Antibody Fv design against an Actinomycetes anti-sigma factor antagonist

The surface this antibody covers on its target, an anti-sigma factor antagonist from Actinomycetes, consists of a strand near the N-terminus, an alanine-rich helix beside it, and the acidic loop that follows the helix. All structures and binding effects described here come from computation, not from experiment.

Target sequence: MTTPLEITVQHRDQAAVLAITGEIDMSNADRLRAALEAALLPDEQLVVDLTGVDYLDSSGLAVLLPQARRLRVLASAMLRKTLTVGGLTALTDVEFR

Starting Fv: VH: QVQLVQSGAEVKKPGSSVKVSCKASGGSINRLIISWVRQAPGQGLEWMGWIIPVIDQTNYAQKFQGRVIITADESSNTAYMELNSLKSEDTAVYYCAKRQNGFGVPNSGGRVPYLEIWGQGTMVTVSS VL: DIVLTQTPLSLPVSLGDQASISCRSSQSLVNSNGNTRLHWYLQKPGQSPKLLIYKVSNRESGVPDRFSGSGSGTDFTLKISRVEAEDLGVYFCSQLGEGWPSTFGAGTKLELK

Predicted complex (target, then binder):
Amino acid sequence: MTTPLEITVQHRDQAAVLAITGEIDMSNADRLRAALEAALLPDEQLVVDLTGVDYLDSSGLAVLLPQARRLRVLASAMLRKTLTVGGLTALTDVEFR
Amino acid sequence: QVQLVQSGAEVKKPGSSVKVSCKASGGSINRLIISWVRQAPGQGLEWMGWIIPVIDQTNYAQKFQGRVIITADESSNTAYMELNSLKSEDTAVYYCAKRQNGFGVPNSGGRVPYLEIWGQGTMVTVSS
Amino acid sequence: DIVLTQTPLSLPVSLGDQASISCRSSQSLVNSNGNTRLHWYLQKPGQSPKLLIYKVSNRESGVPDRFSGSGSGTDFTLKISRVEAEDLGVYFCSQLGEGWPSTFGAGTKLELK
């Protein structure tokens, strides 16, 4: 049984956004990693929308941190402590809604 | 290193359906973006749609919307294209191709996507 | 949708000739980042298409320097400085970029006189 996770590529204001909803943990972090590999090349910037993500643990951070300089992140306020303590906010722009 | 190998030629009657397979080797299909393109005899190339297998997201060309179903199966490392309600005008070679990854905003001078690896093609003949 | 118009549709040549193929787009192919998403493919008889030139003028690995691409905005040209037998086949221009739909030109058949 895996934790529910929905991932889509959406166009917003003439740019693609990787929109994510649900929870991110060890059971689905590899799926997130593969989705980022499909959506992002080394010489690109990509918006990752985590505003629909209610929970993200260290396995999710391990997926995001290596790519952080190429990401812009939207997140819910519920993730503020996790993303701040986890170091993502030090590496890239994170906008909390 | 990724290779795409397609299923064999098919002969179909009008009104039936065809499902062409595209097996990836040298990498997981969940790391790929797969496009389908067809070519009628003596004609140009026509894009049909693509799939992002890892998230099961598809986008279809308007001409084929409602007739085409593109799927992928991780366990067999295979993508599929199904075309329904076949007509004689659907007689063509059908190709799968790996689209270059990436949907982000490239830096100036960066890459833009193209179809970098192509399958060998599958001839589908629709005869009355 | 974007329409790519190739001319000529058939280009008979002798080996050693220079060849020139045009592709015109109904809309600008310049992306928001300034890149131009126009590509060229060669399909040799009995083979699948292969990428020849990407982003107007960049040759794919293994493509000889007798192939060159040029153009801007809506008007693009592929040139072969000296046609060899292995260059015969159908050349397609294509756009694939920020948008989801890809499009192809109708093709230009490079064939012996």

Numbering runs sequentially along each chain rather than following an antibody scheme. Binder residues carry a VH or VL label, and all others belong to the target. Each variant is made from the parent sequence, the best design up to that point.

With VH I52→M and VH I55→V, the variant is predicted to bind much less strongly than the parent sequence. In the parent, these CDR-H2 isoleucines rest on the target strand, VH I52 on V9 and VH I55 on I7 and T8. The variant cannot be placed reliably, so a poorer hydrophobic fit is only a guess.

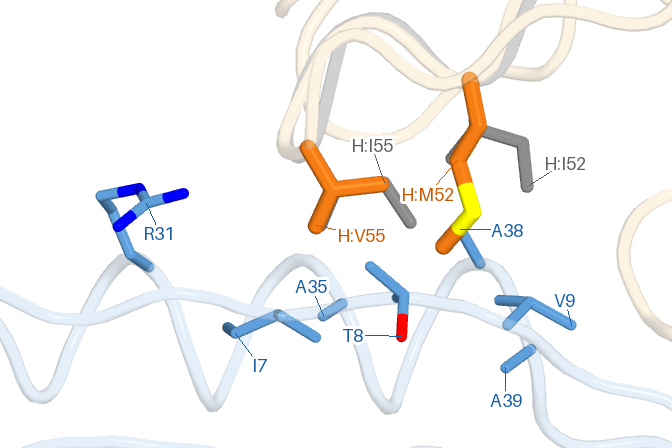
VH I52→M and VH I55→V near target I7, T8 and V9, with old side chains gray, new ones orange and target residues blue. The close-ups each come from a single predicted structure, whose polar contacts are dashed; some don't hold up in repeat predictions, and the text doesn't count them.

The modelled interface for VH Q57→K with VH P106→R is far worse than the parent's. VH Q57 hydrogen-bonds to the V9 backbone, and VH P106, in CDR-H3, lies against E44. No dependable pose emerges to show what the positive side chains do instead.

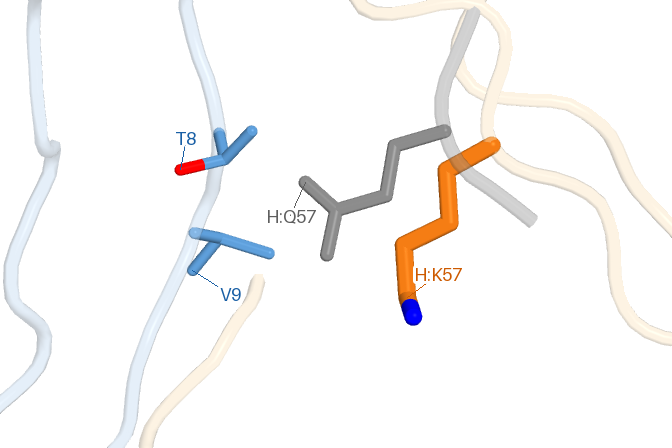
VH Q57→K beside target T8 and V9.

Compared with the parent sequence, the binder carrying VH N30→M and VH P106→V shows a large predicted loss of affinity. VH N30, in CDR-H1, only grazes A34, and the variant's placement is uncertain. Both replacements of VH P106 fare badly, so its rigidity may support the loop, though neither is tested alone.

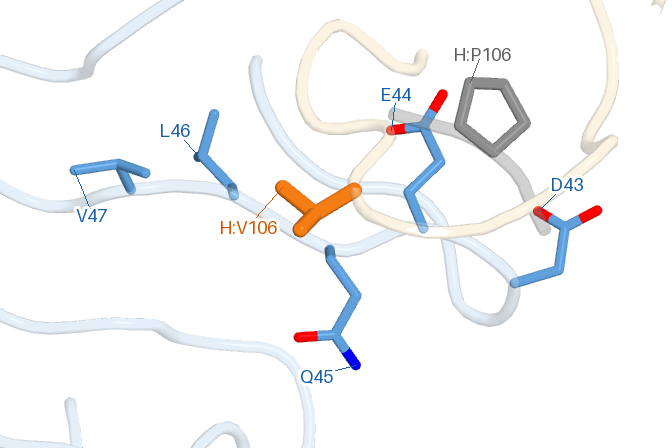
VH P106→V near target D43, E44 and Q45, with the variant laid onto the parent's pose.

The variant with VH I55→L and VH V105→L is expected to bind less strongly than the parent. VH L55 still meets I7 and T8, while VH L105 keeps its backbone bond to Q45 and reaches A15. However, VH G104 and VH N107 lose backbone hydrogen bonds to E44 and D43, which may outweigh the added packing.

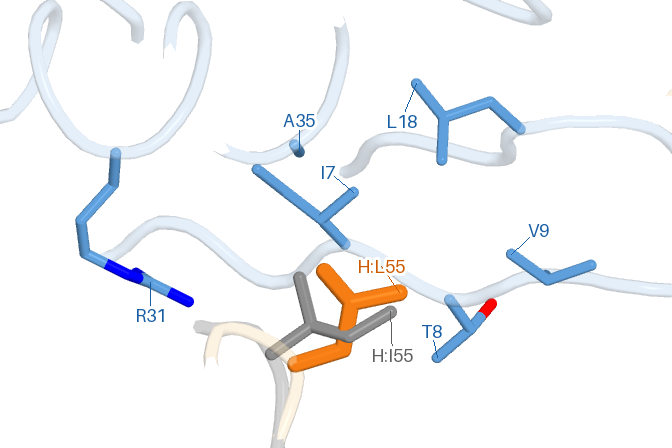
VH I55→L near target I7, T8 and V9.

For VH I52→V with VH V54→N, the computed interface is much poorer than the parent's. The first substitution shortens the side chain on V9, and the second puts a polar amide where valine covers A34 and A35. Both could weaken nonpolar packing, but there is no trustworthy pose to confirm it.

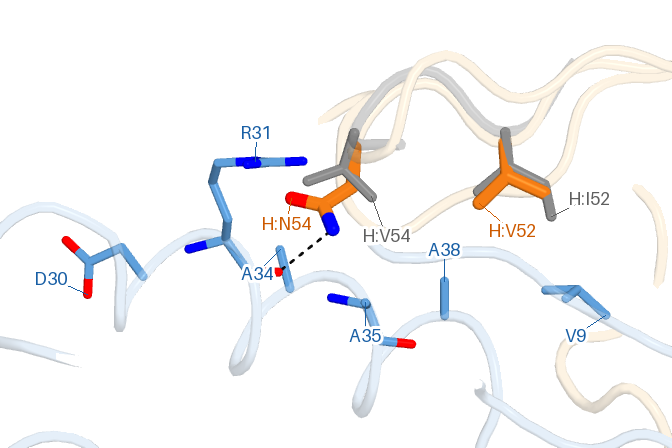
VH I52→V and VH V54→N near target V9, A34 and A35.

Relative to the parent, the binder with VH N101→T and VH F103→Y shows a large predicted gain in affinity. The pose shifts. VH T101 keeps the hydrogen bond to the E37 backbone but leaves A38, and the ring at VH 103 moves from V9 and A39 to E37, L40 and Q67. CDR-H3 gives up several backbone bonds, while VH R99 now bonds to the A38 and A39 backbone and leans on L41. The gain may come from this rearrangement as a whole. Both substitutions enter the parent sequence.

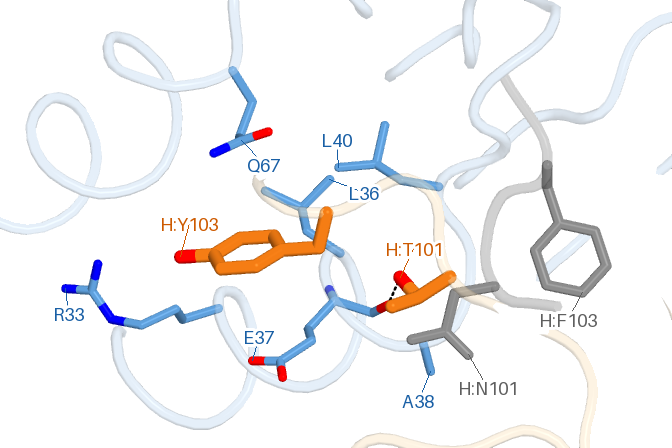
VH N101→T and VH F103→Y near target E37, L40 and Q67, with the parent laid onto the variant's pose.

The VH L32→F and VH V112→L variant is predicted to bind more strongly than this parent. VH 32 only brushes A38 with either side chain, and VH L112 lets go of P42, so the effect seems indirect. VH R99 loses its new hydrogen bonds, but VL S32 bonds to the D13 backbone, VL R37 meets L41 and VL Y54 meets P42. Both substitutions are carried forward.

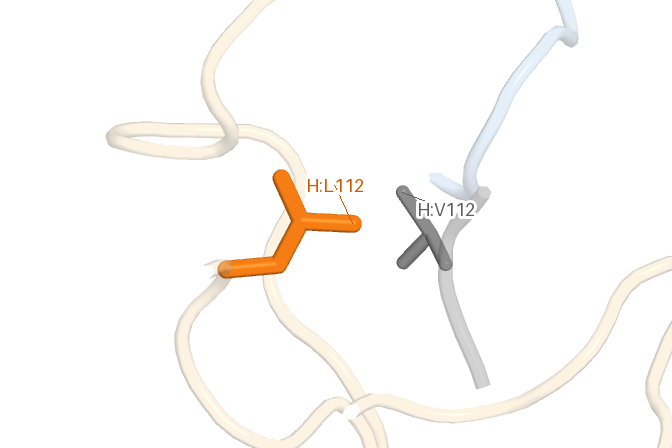
VH V112→L, with the parent laid onto the variant's pose and no target residue close enough to draw.

The interface modelled for VL E98→Q with VL G99→L is worse than the parent's. In CDR-L3, VL E98 lies on H11 and Q14, and VL G99 hydrogen-bonds to H11 through its backbone. The replacements move to L41 and to V9 and A16, respectively. This extra nonpolar contact apparently fails to repay the loss of H11 and of the VL R37 and VL Y54 packing.

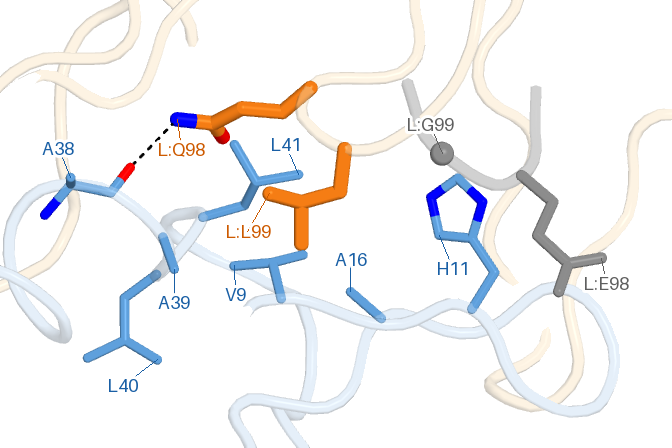
VL E98→Q and VL G99→L near target V9, H11, A16 and L41, with the parent laid onto the variant's pose.

Against the parent sequence, VH Q57→V with VL S32→N brings a predicted loss of affinity. Valine has no side-chain group that can bond to the V9 backbone and settles on I7, while VL N32, in CDR-L1, hardly reaches D13. The pose shifts and VH R31 loses its salt bridge to E37. The two original polar residues may help hold the Fv in register.

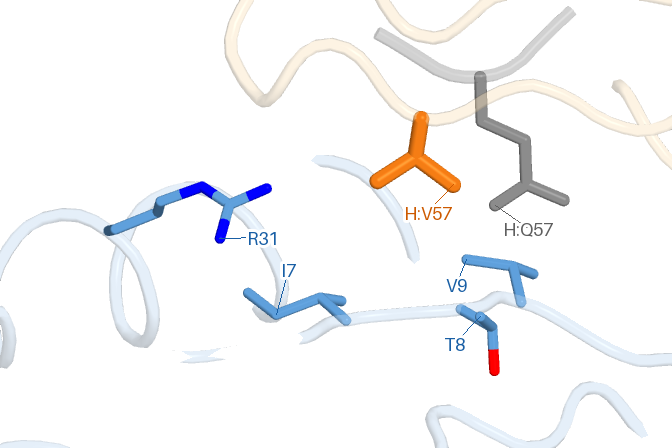
VH Q57→V near target I7, T8 and V9.

The variant carrying VH R31→Y and VH F32→D is expected to bind far more weakly than the parent. VH R31 forms salt bridges with D30 and E37, whereas tyrosine merely rests on A34 and E37. VH D32 stays at the fringe of A38. Trading a positive charge for a negative one near these acidic residues is a plausible cause.

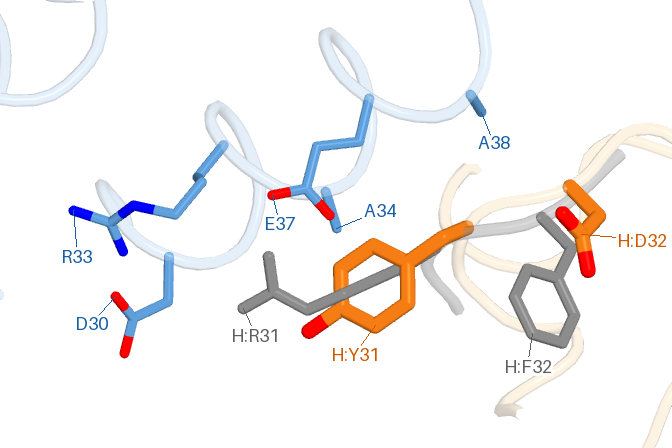
VH R31→Y and VH F32→D near target D30, A34, E37 and A38.

For VH R31→S with VH T101→K, the predicted interface is far worse than the parent's. Serine hydrogen-bonds to E37 but replaces neither salt bridge. VH K101, like the threonine by this stage, makes only glancing contact, and VL packing on L41 and P42 thins. Both replacements of VH R31 suggest that the helix favors a long, positive side chain there.

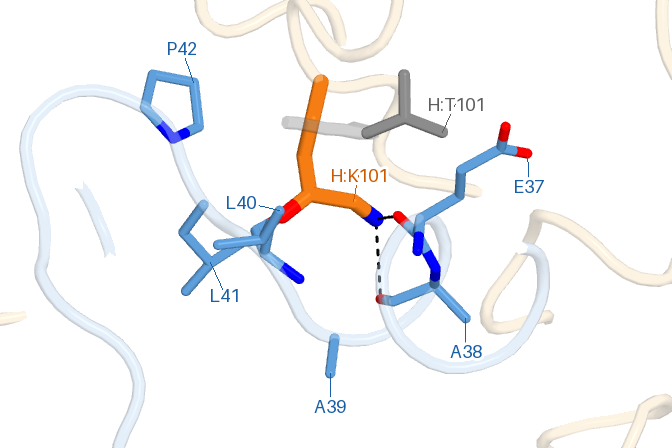
VH T101→K near target E37, L40 and P42.

In comparison to the parent, the binder with VH Y103→E and VL G99→N loses predicted affinity. The tyrosine now only skims E37, Q67 and R70, and glutamate skims E37 alone. VL N99 lies against H11 without glycine's backbone bond. CDR-H3 gains hydrogen bonds to P66 and Q67, but VL R37 and VL L96 come off L41, which may matter more.

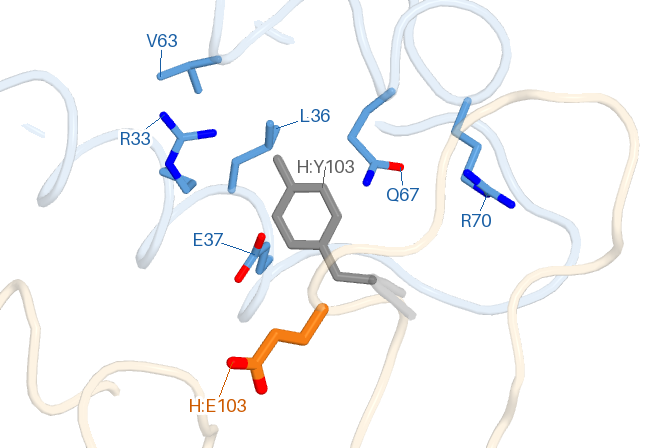
VH Y103→E near target E37, Q67 and R70.

The VL S32→R and VL E98→L variant is predicted to bind much more weakly than the parent. Arginine lies against D13 without serine's backbone bond and approaches the like-charged R72. Leucine leaves H11 and Q14 for V9, A16 and A39. VL also loses contacts with L41 and P42, so the cost is probably spread over several sites.

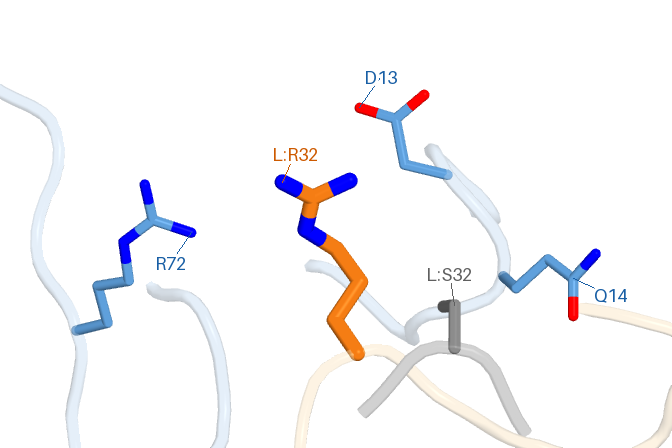
VL S32→R near target D13, Q14 and R72.

The computed interface for VH R99→A with VL Y54→F is much worse than the parent's. Alanine removes most of the CDR-H3 side chain that covers L41, and phenylalanine removes the hydroxyl from the framework residue on P42. With no credible pose for the variant, the responsible change remains unknown.

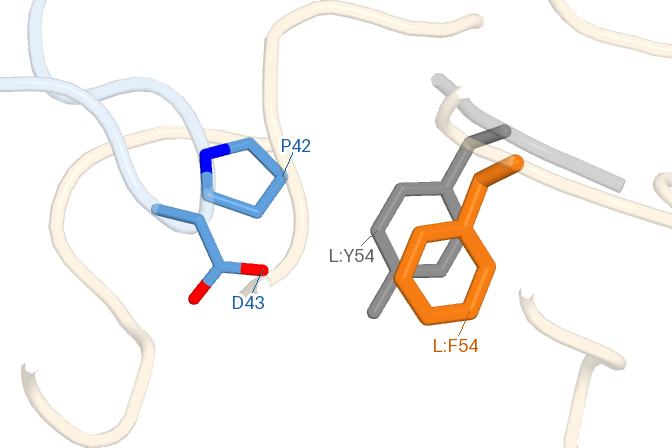
VL Y54→F near target P42 and D43, with the variant laid onto the parent's pose.

Relative to the parent sequence, VH Y103→Q with VL G99→S gives a large drop in predicted affinity. Glutamine sits against E37, and serine still hydrogen-bonds to H11, so the local contacts explain little. Elsewhere, VL Y54, VL L96 and VL E98 lose their packing on P42, L41 and Q14.

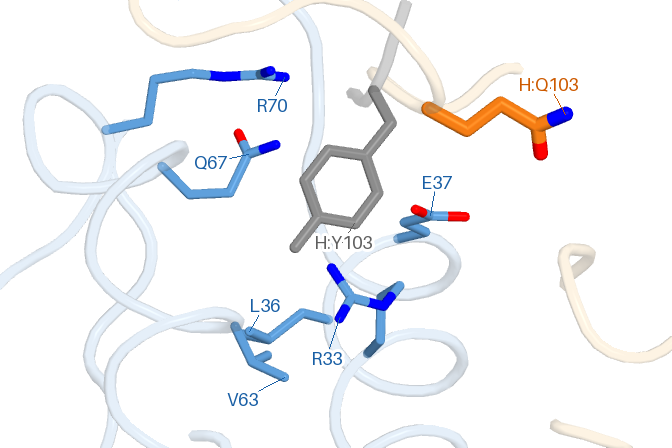
VH Y103→Q near target E37, Q67 and R70.

The variant with VH Y103→Q and VL G99→K is expected to bind far less strongly than the parent. Glutamine scarcely meets E37, and lysine only brushes H11 and Q14. VL E98 takes over the backbone bond to H11, but VL packing on L41 and P42 recedes. This happens with every replacement of VL G99, hinting that glycine lets the light chain seat closely, although a second substitution is always present.

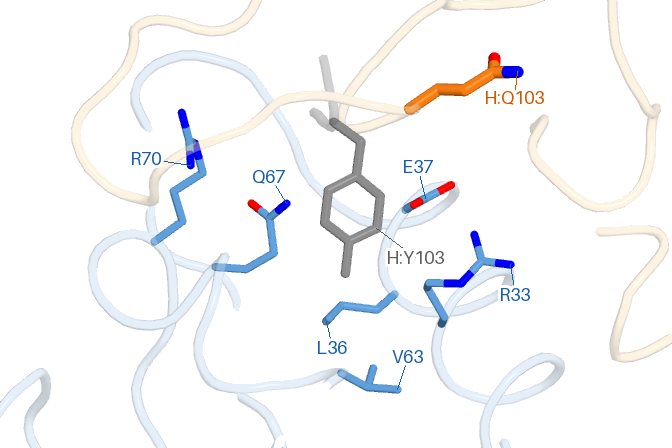
VH Y103→Q near target R33, L36 and E37.

For VL S32→K with VL L96→I, the modelled interface is worse than the parent's. Lysine exchanges serine's bond to the D13 backbone for a salt bridge with D13 and contact with A15, but comes close to R72. Isoleucine, branched nearer the backbone than leucine, fails to hold L41. The salt bridge seems insufficient compensation.

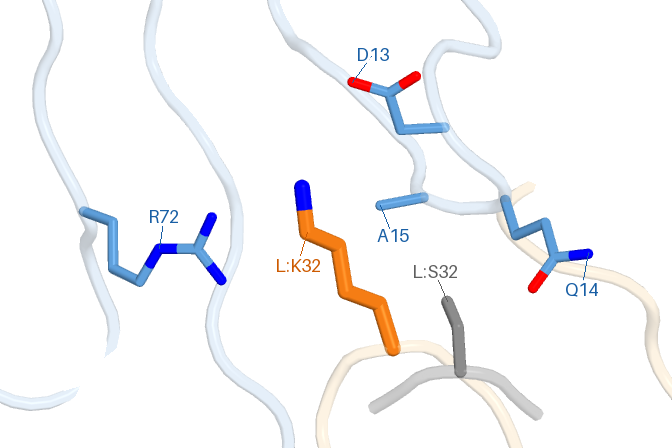
VL S32→K near target D13, A15 and R72.

The best design overall carries VH L32→F, VH N101→T, VH F103→Y and VH V112→L. Its interface is modelled with confidence, and its predicted binding is far better than that of the starting Fv.

Final Fv: VH: QVQLVQSGAEVKKPGSSVKVSCKASGGSINRFIISWVRQAPGQGLEWMGWIIPVIDQTNYAQKFQGRVIITADESSNTAYMELNSLKSEDTAVYYCAKRQTGYGVPNSGGRLPYLEIWGQGTMVTVSS VL: DIVLTQTPLSLPVSLGDQASISCRSSQSLVNSNGNTRLHWYLQKPGQSPKLLIYKVSNRESGVPDRFSGSGSGTDFTLKISRVEAEDLGVYFCSQLGEGWPSTFGAGTKLELK

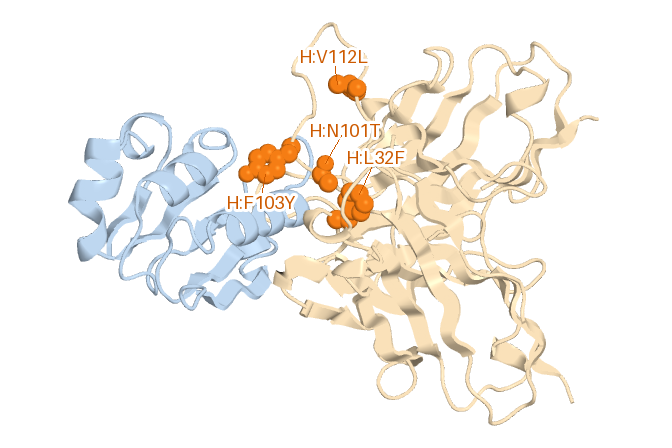
The whole final complex, with the target pale blue, the binder pale orange and side chains that differ from the start as orange spheres.

The predictions favor hydrophobic cover for the target's strand and helix: VH I52 on V9, VH I55 on I7 and T8, VH V54 on A34 and A35, and VL W100 across V9, H11, A16, A39 and L41. They also favor close packing on L41 and P42 from VH R99, VL R37, VL L96 and VL Y54. Acidic residues are best met by positive side chains, VH R31 at D30 and E37, and VL R37 and VL K55 at E44. Neutral hydrogen-bonders suit the exposed backbone, VH Q57 at V9 and VL S32 at D13, while H11 is served by VL E98 and a glycine at VL 99. The four retained substitutions end up with little direct contact and may act by shaping the loops, with tyrosine favored over glutamate or glutamine at VH 103.

Since every variant changes two residues, these preferences are inferences. The predictions argue against removing the charge at VH 31, placing a positive side chain at VL 32 near R72, adding any side chain at VL 99, and gaining new contacts at the expense of the light chain's hold on L41 and P42.